Interviewer: The target is a DUF2849 domain-containing protein, with this sequence: MPLKILTANRLIDGRPVWYCADGGWSEEFSDAAVADTPHACTLFELAARQAIASNKVVDATLINVESHNGSFVALRLRERIRANGPTTHRCAENQNIYGEYRVSL

The starting minibinder is: SYLEILREFIKAMNKILDYAEENGISIEEFEKFFDETFSVFSSSSSDDVKEKLKKIMDYWFHEFERYLKEIEQ

The two are predicted to dock like this:
Amino acid sequence: MPLKILTANRLIDGRPVWYCADGGWSEEFSDAAVADTPHACTLFELAARQAIASNKVVDATLINVESHNGSFVALRLRERIRANGPTTHRCAENQNIYGEYRVSL
Amino acid sequence: SYLEILREFIKAMNKILDYAEENGISIEEFEKFFDETFSVFSSSSSDDVKEKLKKIMDYWFHEFERYLKEIEQ
């Protein structure tokens, strides 16, 4: 039985998000709930429709994952890139020789 | 509406990424598609909405750059 995770883009900012066991959506792939049965996939599809209808997310879809060393990895390259996505300020903030919390001192 | 503009913009961006993955387009073609899409959605939008659309587009452009690096080795 293939393992699935539900992913989407958050409507308000377009960021990738993953559906969690508590019914919420996280920006962290590692927080994602995993569906491992047809029934669980059906429940995830219902959650997807409800989140779309309430304007929380866009383009909610199930993606295939596999278990590896106690964590999950997406099978498609694009989904792995989404899961490891950095912030929108990567280059400008990386040029900064101080860290965020070091600067605030 | 504001939410409808965001929804359709994000859908359009996802379609461009799906197309790019399936067809192997260049970074220049990808940038052109993104700029055209941004122009369409921003043309009658307030400055506030334009700024939000631009931030979304910039994030997705960087995502595609990482994708191209991975497939080019």
């Amino acid at each position: 039985m293939p393992l699935k995770i539900l992913t989407a883009n958050r409507l308000i900012d377009g960021r990738p998000v993953w559906y969690c066991a508590d019914g919420g959506w996280s920006e962290e792939f590692s927080d994602a709930a995993v569906a491992d049965t047809p029934h669980a996939c059906t429940l995830f599809e219902l959650a997807a429709r409800q989140a779309i209808a309430s304007n929380k997310v866009v383009d909610a879809t199930l993606i295939n994952v596999e278990s590896h060393n106690g964590s999950f990895v997406a099978l498609r390259l694009r989904e792995r890139i989404r899961a490891n996505g950095p912030t929108t300020h990567r280059c400008a903030e990386n040029q900064n020789i101080y860290g965020e919390y070091r600067v605030s001192l | 509406s504001y939410l409808e503009i965001l929804r359709e913009f994000i859908k359009a961006m996802n379609k461009i990424l799906d197309y790019a993955e399936e067809n192997g387009i260049s970074i220049e073609e990808f940038e052109k598609f993104f700029d055209e899409t941004f122009s369409v959605f921003s043309s009658s939008s307030s400055d506030d909405v334009k700024e939000k659309l631009k931030k979304i587009m910039d994030y997705w452009f960087h995502e595609f750059e990482r994708y191209l690096k991975e497939i080019e080795q």

Designer: None of these binders has been made or tested; all structures and binding effects are predictions.

Interviewer: After changing binder asparagine 14 to leucine and lysine 52 to leucine, does predicted binding go down?

Designer: Yes, sharply. In the starting design, our reference, Asn14 hydrogen-bonds to target Asn9, Asp59 and Arg78, and Lys52 to the backbone of target Ile12. The variant cannot be placed reliably on the target. Leucine side chains cannot form those bonds, a likely cause, though either replacement could be responsible. Both are dropped.

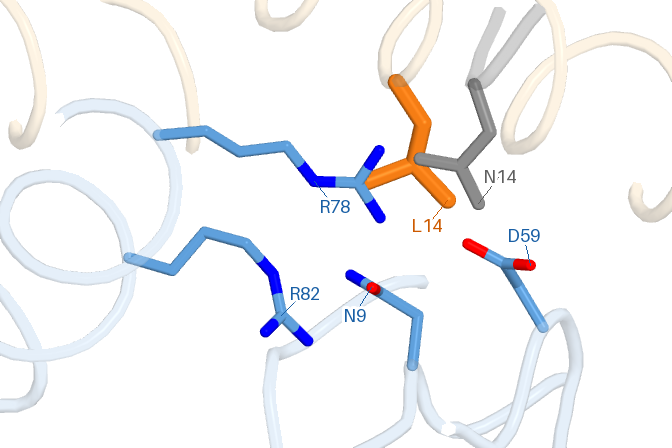
Binder asparagine 14 to leucine near target Asn9, Asp59 and Arg78, with the old side chain gray, the new one orange and target residues blue. Dashes in these pictures mark polar contacts in a single prediction; the text follows the consensus of the predictions, so the two can differ.

Interviewer: Does the variant with leucine 6 to isoleucine and isoleucine 71 to leucine bind less well than the reference?

Designer: Yes, it is predicted to bind less well, so neither stays. Binder position 6 shifts from target Ile12 to Leu11, while position 71 goes from grazing target Leu77 to resting against it. Branching nearer the backbone may fit position 6 poorly, but the paired replacements leave that uncertain.

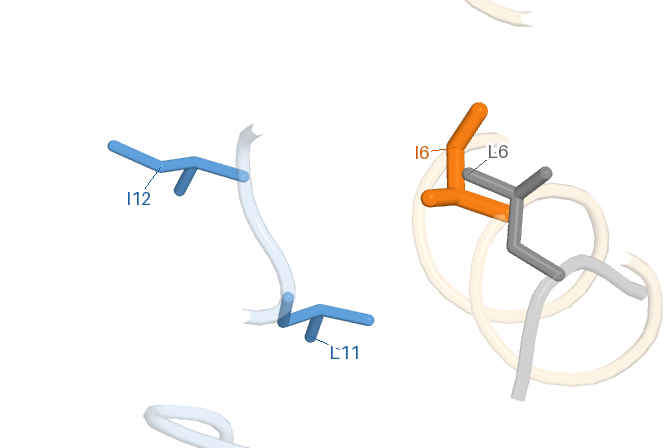
Binder leucine 6 to isoleucine, with target Leu11 and Ile12.

Interviewer: Is binding impaired by isoleucine 10 to valine?

Designer: Yes, severely, in the prediction. Binder Ile10 nestles among target Asn9, Leu11, Gly14 and Val58. Valine, a carbon smaller, reaches only Asn9 and Val58, probably leaving this largely nonpolar patch underfilled. Ile10 stays.

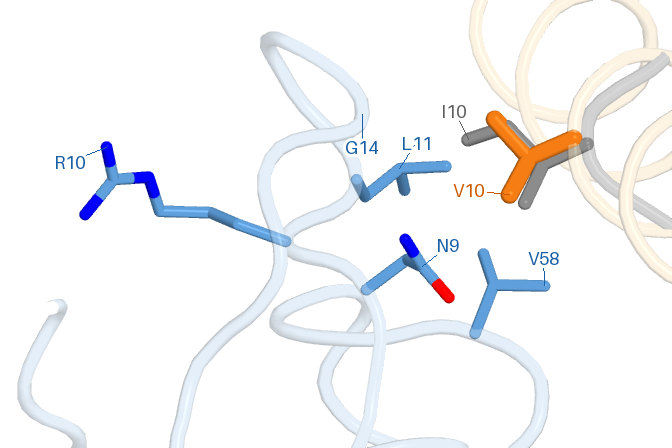
Binder isoleucine 10 to valine, with target Asn9, Leu11, Gly14 and Val58.

Interviewer: What is the predicted binding consequence of lysine 11 to glutamate?

Designer: Negligible. Both side chains lie against target Val58, but glutamate brings a like charge near target Asp59. Elsewhere, binder Arg7 gains a hydrogen bond to the backbone of target Ile52, and binder Glu63 loses its salt bridge to target Arg78. These shifts may offset each other. The reference stands.

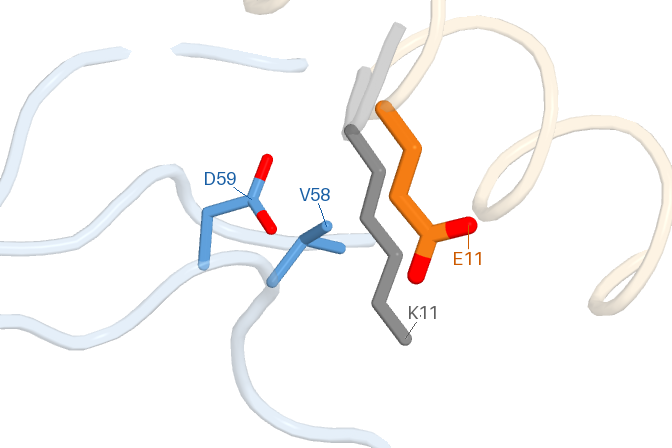
Binder lysine 11 to glutamate, with target Val58 and Asp59.

Interviewer: After glutamate 31 to arginine, does binding fall?

Designer: No, predicted binding stays about level, and the reference is unchanged. This position on the binder's second helix makes no lasting target contact with either charge, which may explain its tolerance. The bridge from binder Glu63 to target Arg78 again disappears without evident cost.

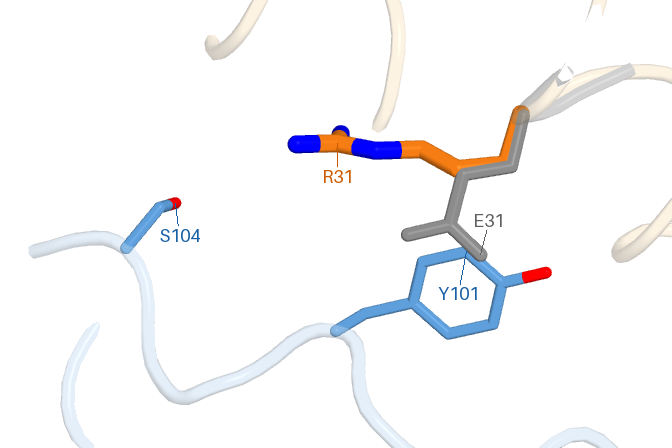
Binder glutamate 31 to arginine, with target Tyr101 and Ser104 and the old binder overlaid on the new pose.

Interviewer: Does the tyrosine 59 to phenylalanine variant bind less well than the reference?

Designer: No, it is expected to bind about as well. Either ring, on the binder's third helix, sits against target Arg15, Pro16 and Pro86, suggesting that the ring matters more than the hydroxyl. Tyr59 remains.

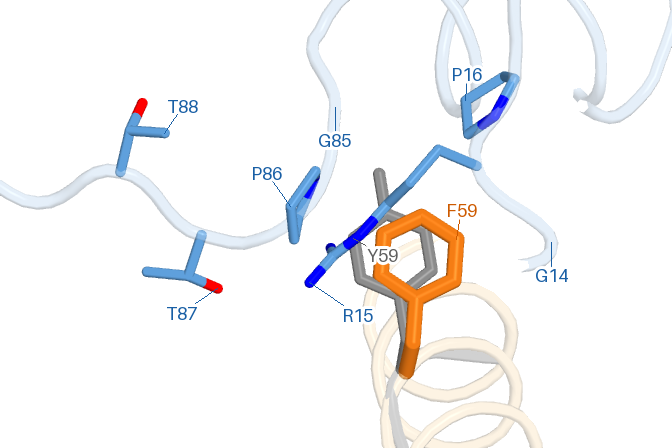
Binder tyrosine 59 to phenylalanine, with target Arg15, Pro16 and Pro86.

Interviewer: Is binding impaired by aspartate 58 to asparagine?

Designer: No, modelled binding is preserved. Binder Asp58 has no consistent partner on the target, and asparagine only brushes target Arg102, so this charge seems to matter little. The replacement is not adopted.

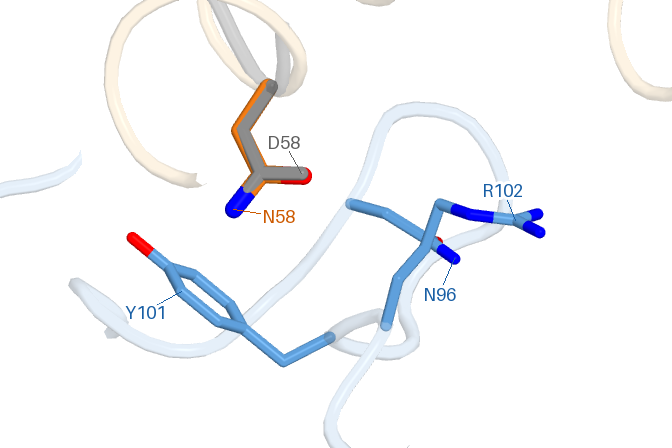
Binder aspartate 58 to asparagine, with target Asn96, Tyr101 and Arg102 and the old binder overlaid on the new pose.

Interviewer: How would you sum up the predicted effect of isoleucine 10 to leucine with tyrosine 67 to phenylalanine?

Designer: Neutral, so the reference holds. Binder Leu10 loses target Asn9 but keeps Leu11, Gly14 and Val58. Either ring at binder position 67 meets target Leu77, while binder Lys11 slips off target Val58. Unlike valine, leucine still reaches target Leu11 and Gly14, which may be why it is tolerated.

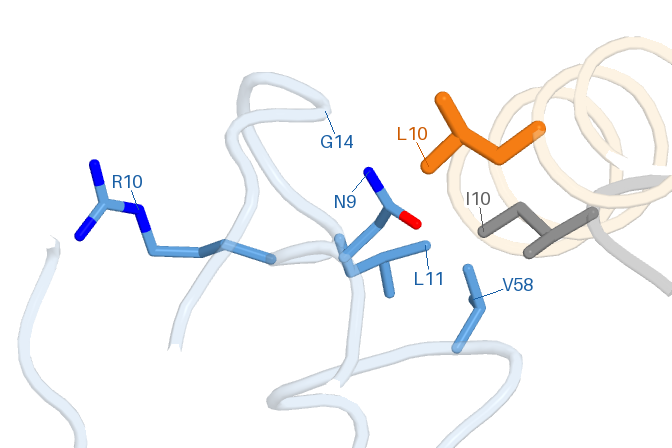
Binder isoleucine 10 to leucine, with target Asn9, Leu11, Gly14 and Val58.

Interviewer: With lysine 11 to arginine and tryptophan 60 to histidine, does binding go down?

Designer: No, predicted binding goes up, and this variant becomes the reference. Binder Arg11 leans on target Val58 as lysine does. Binder Trp60 contacts target Asn9 and hydrogen-bonds to the backbone of target Gly14, whereas His60 only skims them. These contacts don't explain the gain, and neither replacement can be credited alone.

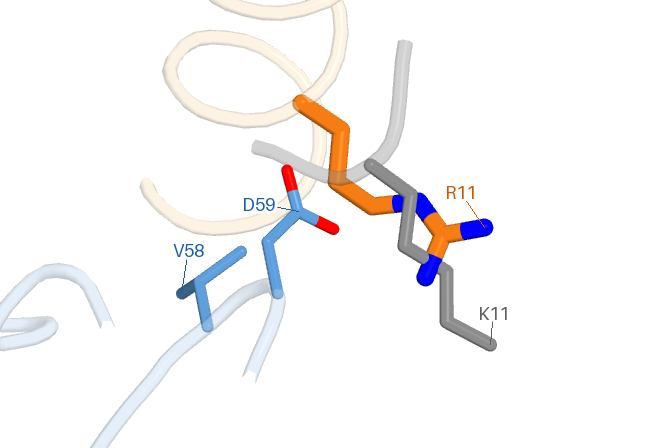
Binder lysine 11 to arginine, with target Val58 and Asp59.

Interviewer: Does a variant adding only tyrosine 67 to phenylalanine bind less well than this new reference?

Designer: No, about equally well, by prediction. Binder Tyr67 now lies against target Leu77, Arg78 and Ile81. Phenylalanine keeps Leu77 and Ile81, so the nonpolar contacts appear sufficient. Tyr67 is retained.

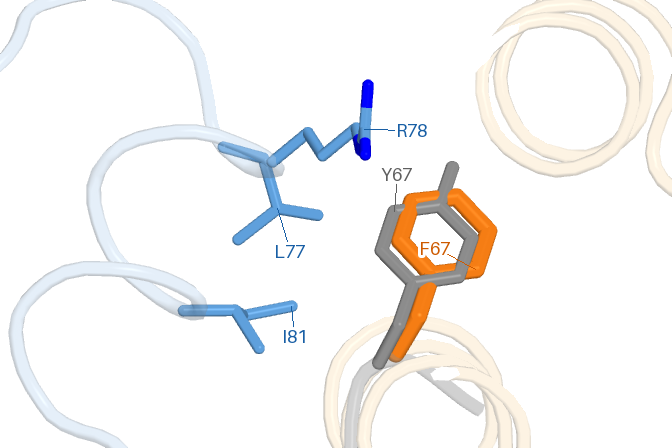
Binder tyrosine 67 to phenylalanine, with target Leu77, Arg78 and Ile81.

Interviewer: Does glutamate 63 to aspartate impair binding?

Designer: Yes, computed binding suffers greatly, so Glu63 stays. It forms a salt bridge with target Arg78 and rests against Arg82, while the shorter aspartate only grazes target Ile81 and Arg82. Binder Asp18 also loses a bridge to target Arg76, and binder Tyr67 loses target Ile81. Reach probably matters, but earlier variants lose the Arg78 bridge harmlessly, so that alone is an incomplete explanation.

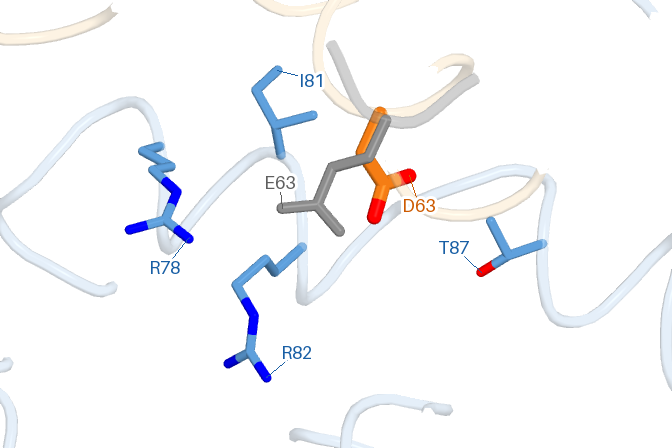
Binder glutamate 63 to aspartate, with target Arg78, Ile81 and Arg82.

Interviewer: Briefly, what follows from glutamate 63 to tyrosine with tyrosine 67 to glutamate?

Designer: A steep predicted decline, and both are discarded. Binder Tyr63 spreads over target Pro16, Ile81, Arg82, Gly85 and Pro86 but cannot form the salt bridge to Arg78. Binder Glu67 keeps target Ile81 and loses Leu77 and Arg78, and binder Asp18 loses its bridge to target Arg76. Broader contact apparently fails to make up for moving the charge and the ring, though their effects cannot be separated.

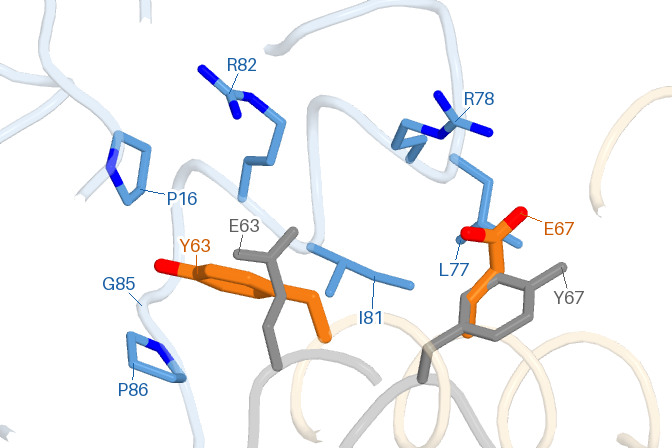
Binder glutamate 63 to tyrosine and tyrosine 67 to glutamate, with target Pro16, Leu77, Arg78, Ile81, Arg82 and Pro86.

Interviewer: After leucine 17 to phenylalanine, does binding drop?

Designer: No, it is predicted to rise, and Phe17 joins the reference. Both side chains, on the binder's first helix, lie against target Arg78, but an aromatic face may suit arginine's flat, positively charged group better. Target Ile81 also gains contact with binder Glu63 while losing binder Tyr67 and Glu70, and binder Asp18 gives up its bridge to target Arg76.

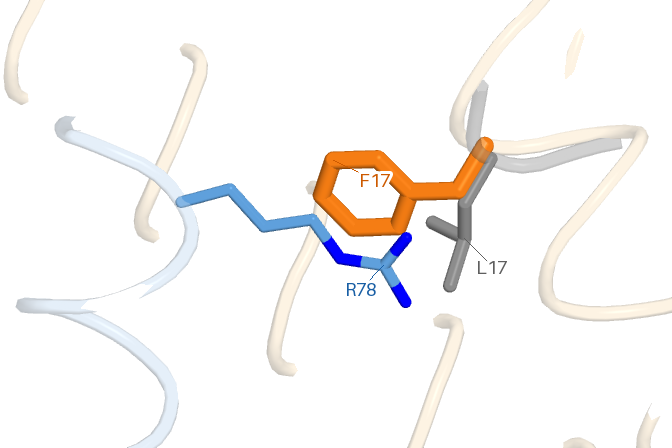
Binder leucine 17 to phenylalanine, with target Arg78.

Interviewer: Does the variant with phenylalanine 17 to leucine and aspartate 47 to proline bind less well than the reference?

Designer: Yes, its modelled binding is weaker, and neither is kept. Binder Leu17 still meets target Arg78, and position 47 has no stable target contact either way. Binder Glu63 trades target Ile81 for Arg82, and binder Tyr67 picks up target Arg78. Given the previous variant, losing the ring is the likely cause, although proline may contribute.

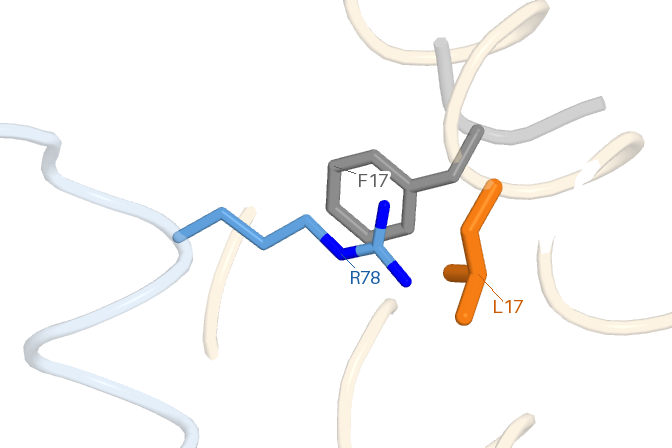
Binder phenylalanine 17 to leucine, with target Arg78.

Interviewer: Is binding impaired by leucine 3 to glutamine with glutamate 70 to valine?

Designer: No, it is predicted to hold, and the reference stays. Binder Gln3 keeps contact with target Leu11 and Asn55, adding a hydrogen bond to Asn55, and position 70 still touches target Leu77. Binder Asp18 regains its bridge to target Arg76, and binder Tyr67 regains target Ile81. Binder Tyr59 gains a hydrogen bond to the backbone of target Pro86, while binder Arg66 loses its bond to that of target Gly85. Extra contacts need not bring a net benefit.

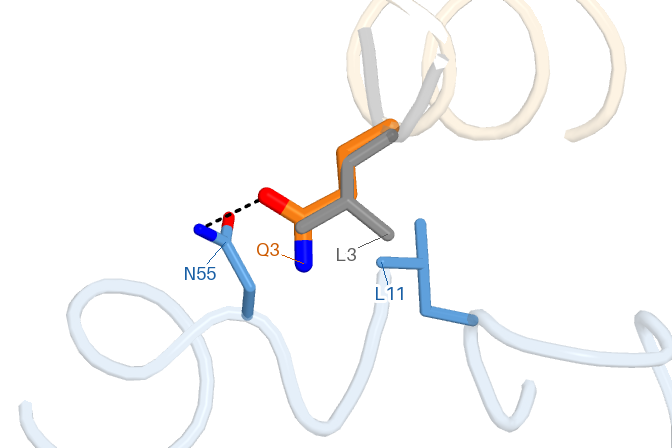
Binder leucine 3 to glutamine, with target Leu11 and Asn55.

Interviewer: What is the expected effect of combining glutamate 31 to arginine with aspartate 58 to asparagine?

Designer: Minimal. Neither binder position holds a steady target contact before or after, which fits their indifference when changed singly. Binder Asp18, Tyr59 and Arg66 shift their bonds as in the previous variant. Neither replacement is carried forward.

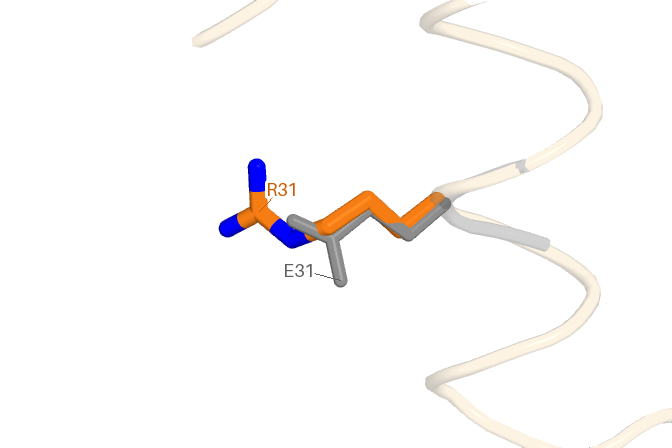
Binder glutamate 31 to arginine, with no target residue near enough to show.

Interviewer: Which design comes out best overall?

Designer: The one carrying lysine 11 to arginine, leucine 17 to phenylalanine and tryptophan 60 to histidine. It is predicted to bind far better than the start, with a confidently modelled interface.

Its sequence is: SYLEILREFIRAMNKIFDYAEENGISIEEFEKFFDETFSVFSSSSSDDVKEKLKKIMDYHFHEFERYLKEIEQ

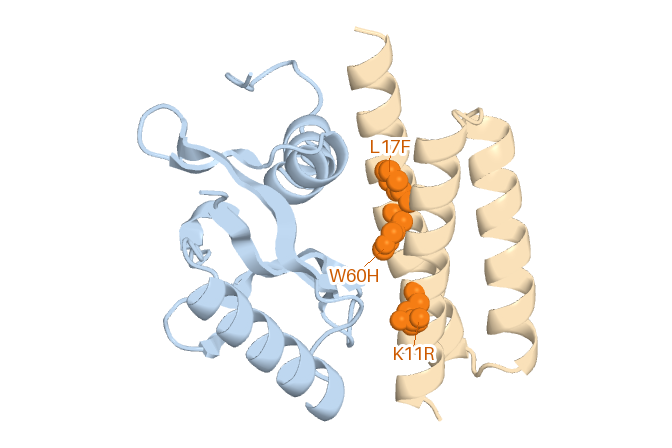
The final complex, with the target pale blue, the binder pale orange and side chains that differ from the start as orange spheres.

Interviewer: What does this target want from a binder?

Designer: The predictions favor surrounding target Arg78 from the binder's first and third helices, with an aromatic ring at 17, hydrogen bonding from Asn14, and acidic Asp18 and Glu63. In the best design, binder Glu21 also pairs with target Arg76, and binder Arg11 with target Asp59, although Arg11's benefit is seen only together with His60.

They also favor a nonpolar side chain the size of isoleucine or leucine at binder position 10, reaching target Leu11, Gly14 and Val58. Tyrosine or phenylalanine serves at binder position 59, against target Arg15, Pro16 and Pro86, and at 67, against target Leu77.

They argue against shortening binder Ile10 or Glu63, exchanging the residues at 63 and 67, putting leucine at both 14 and 52, or pairing isoleucine at 6 with leucine at 71. The charge changes at binder positions 31 and 58 offer no predicted gain.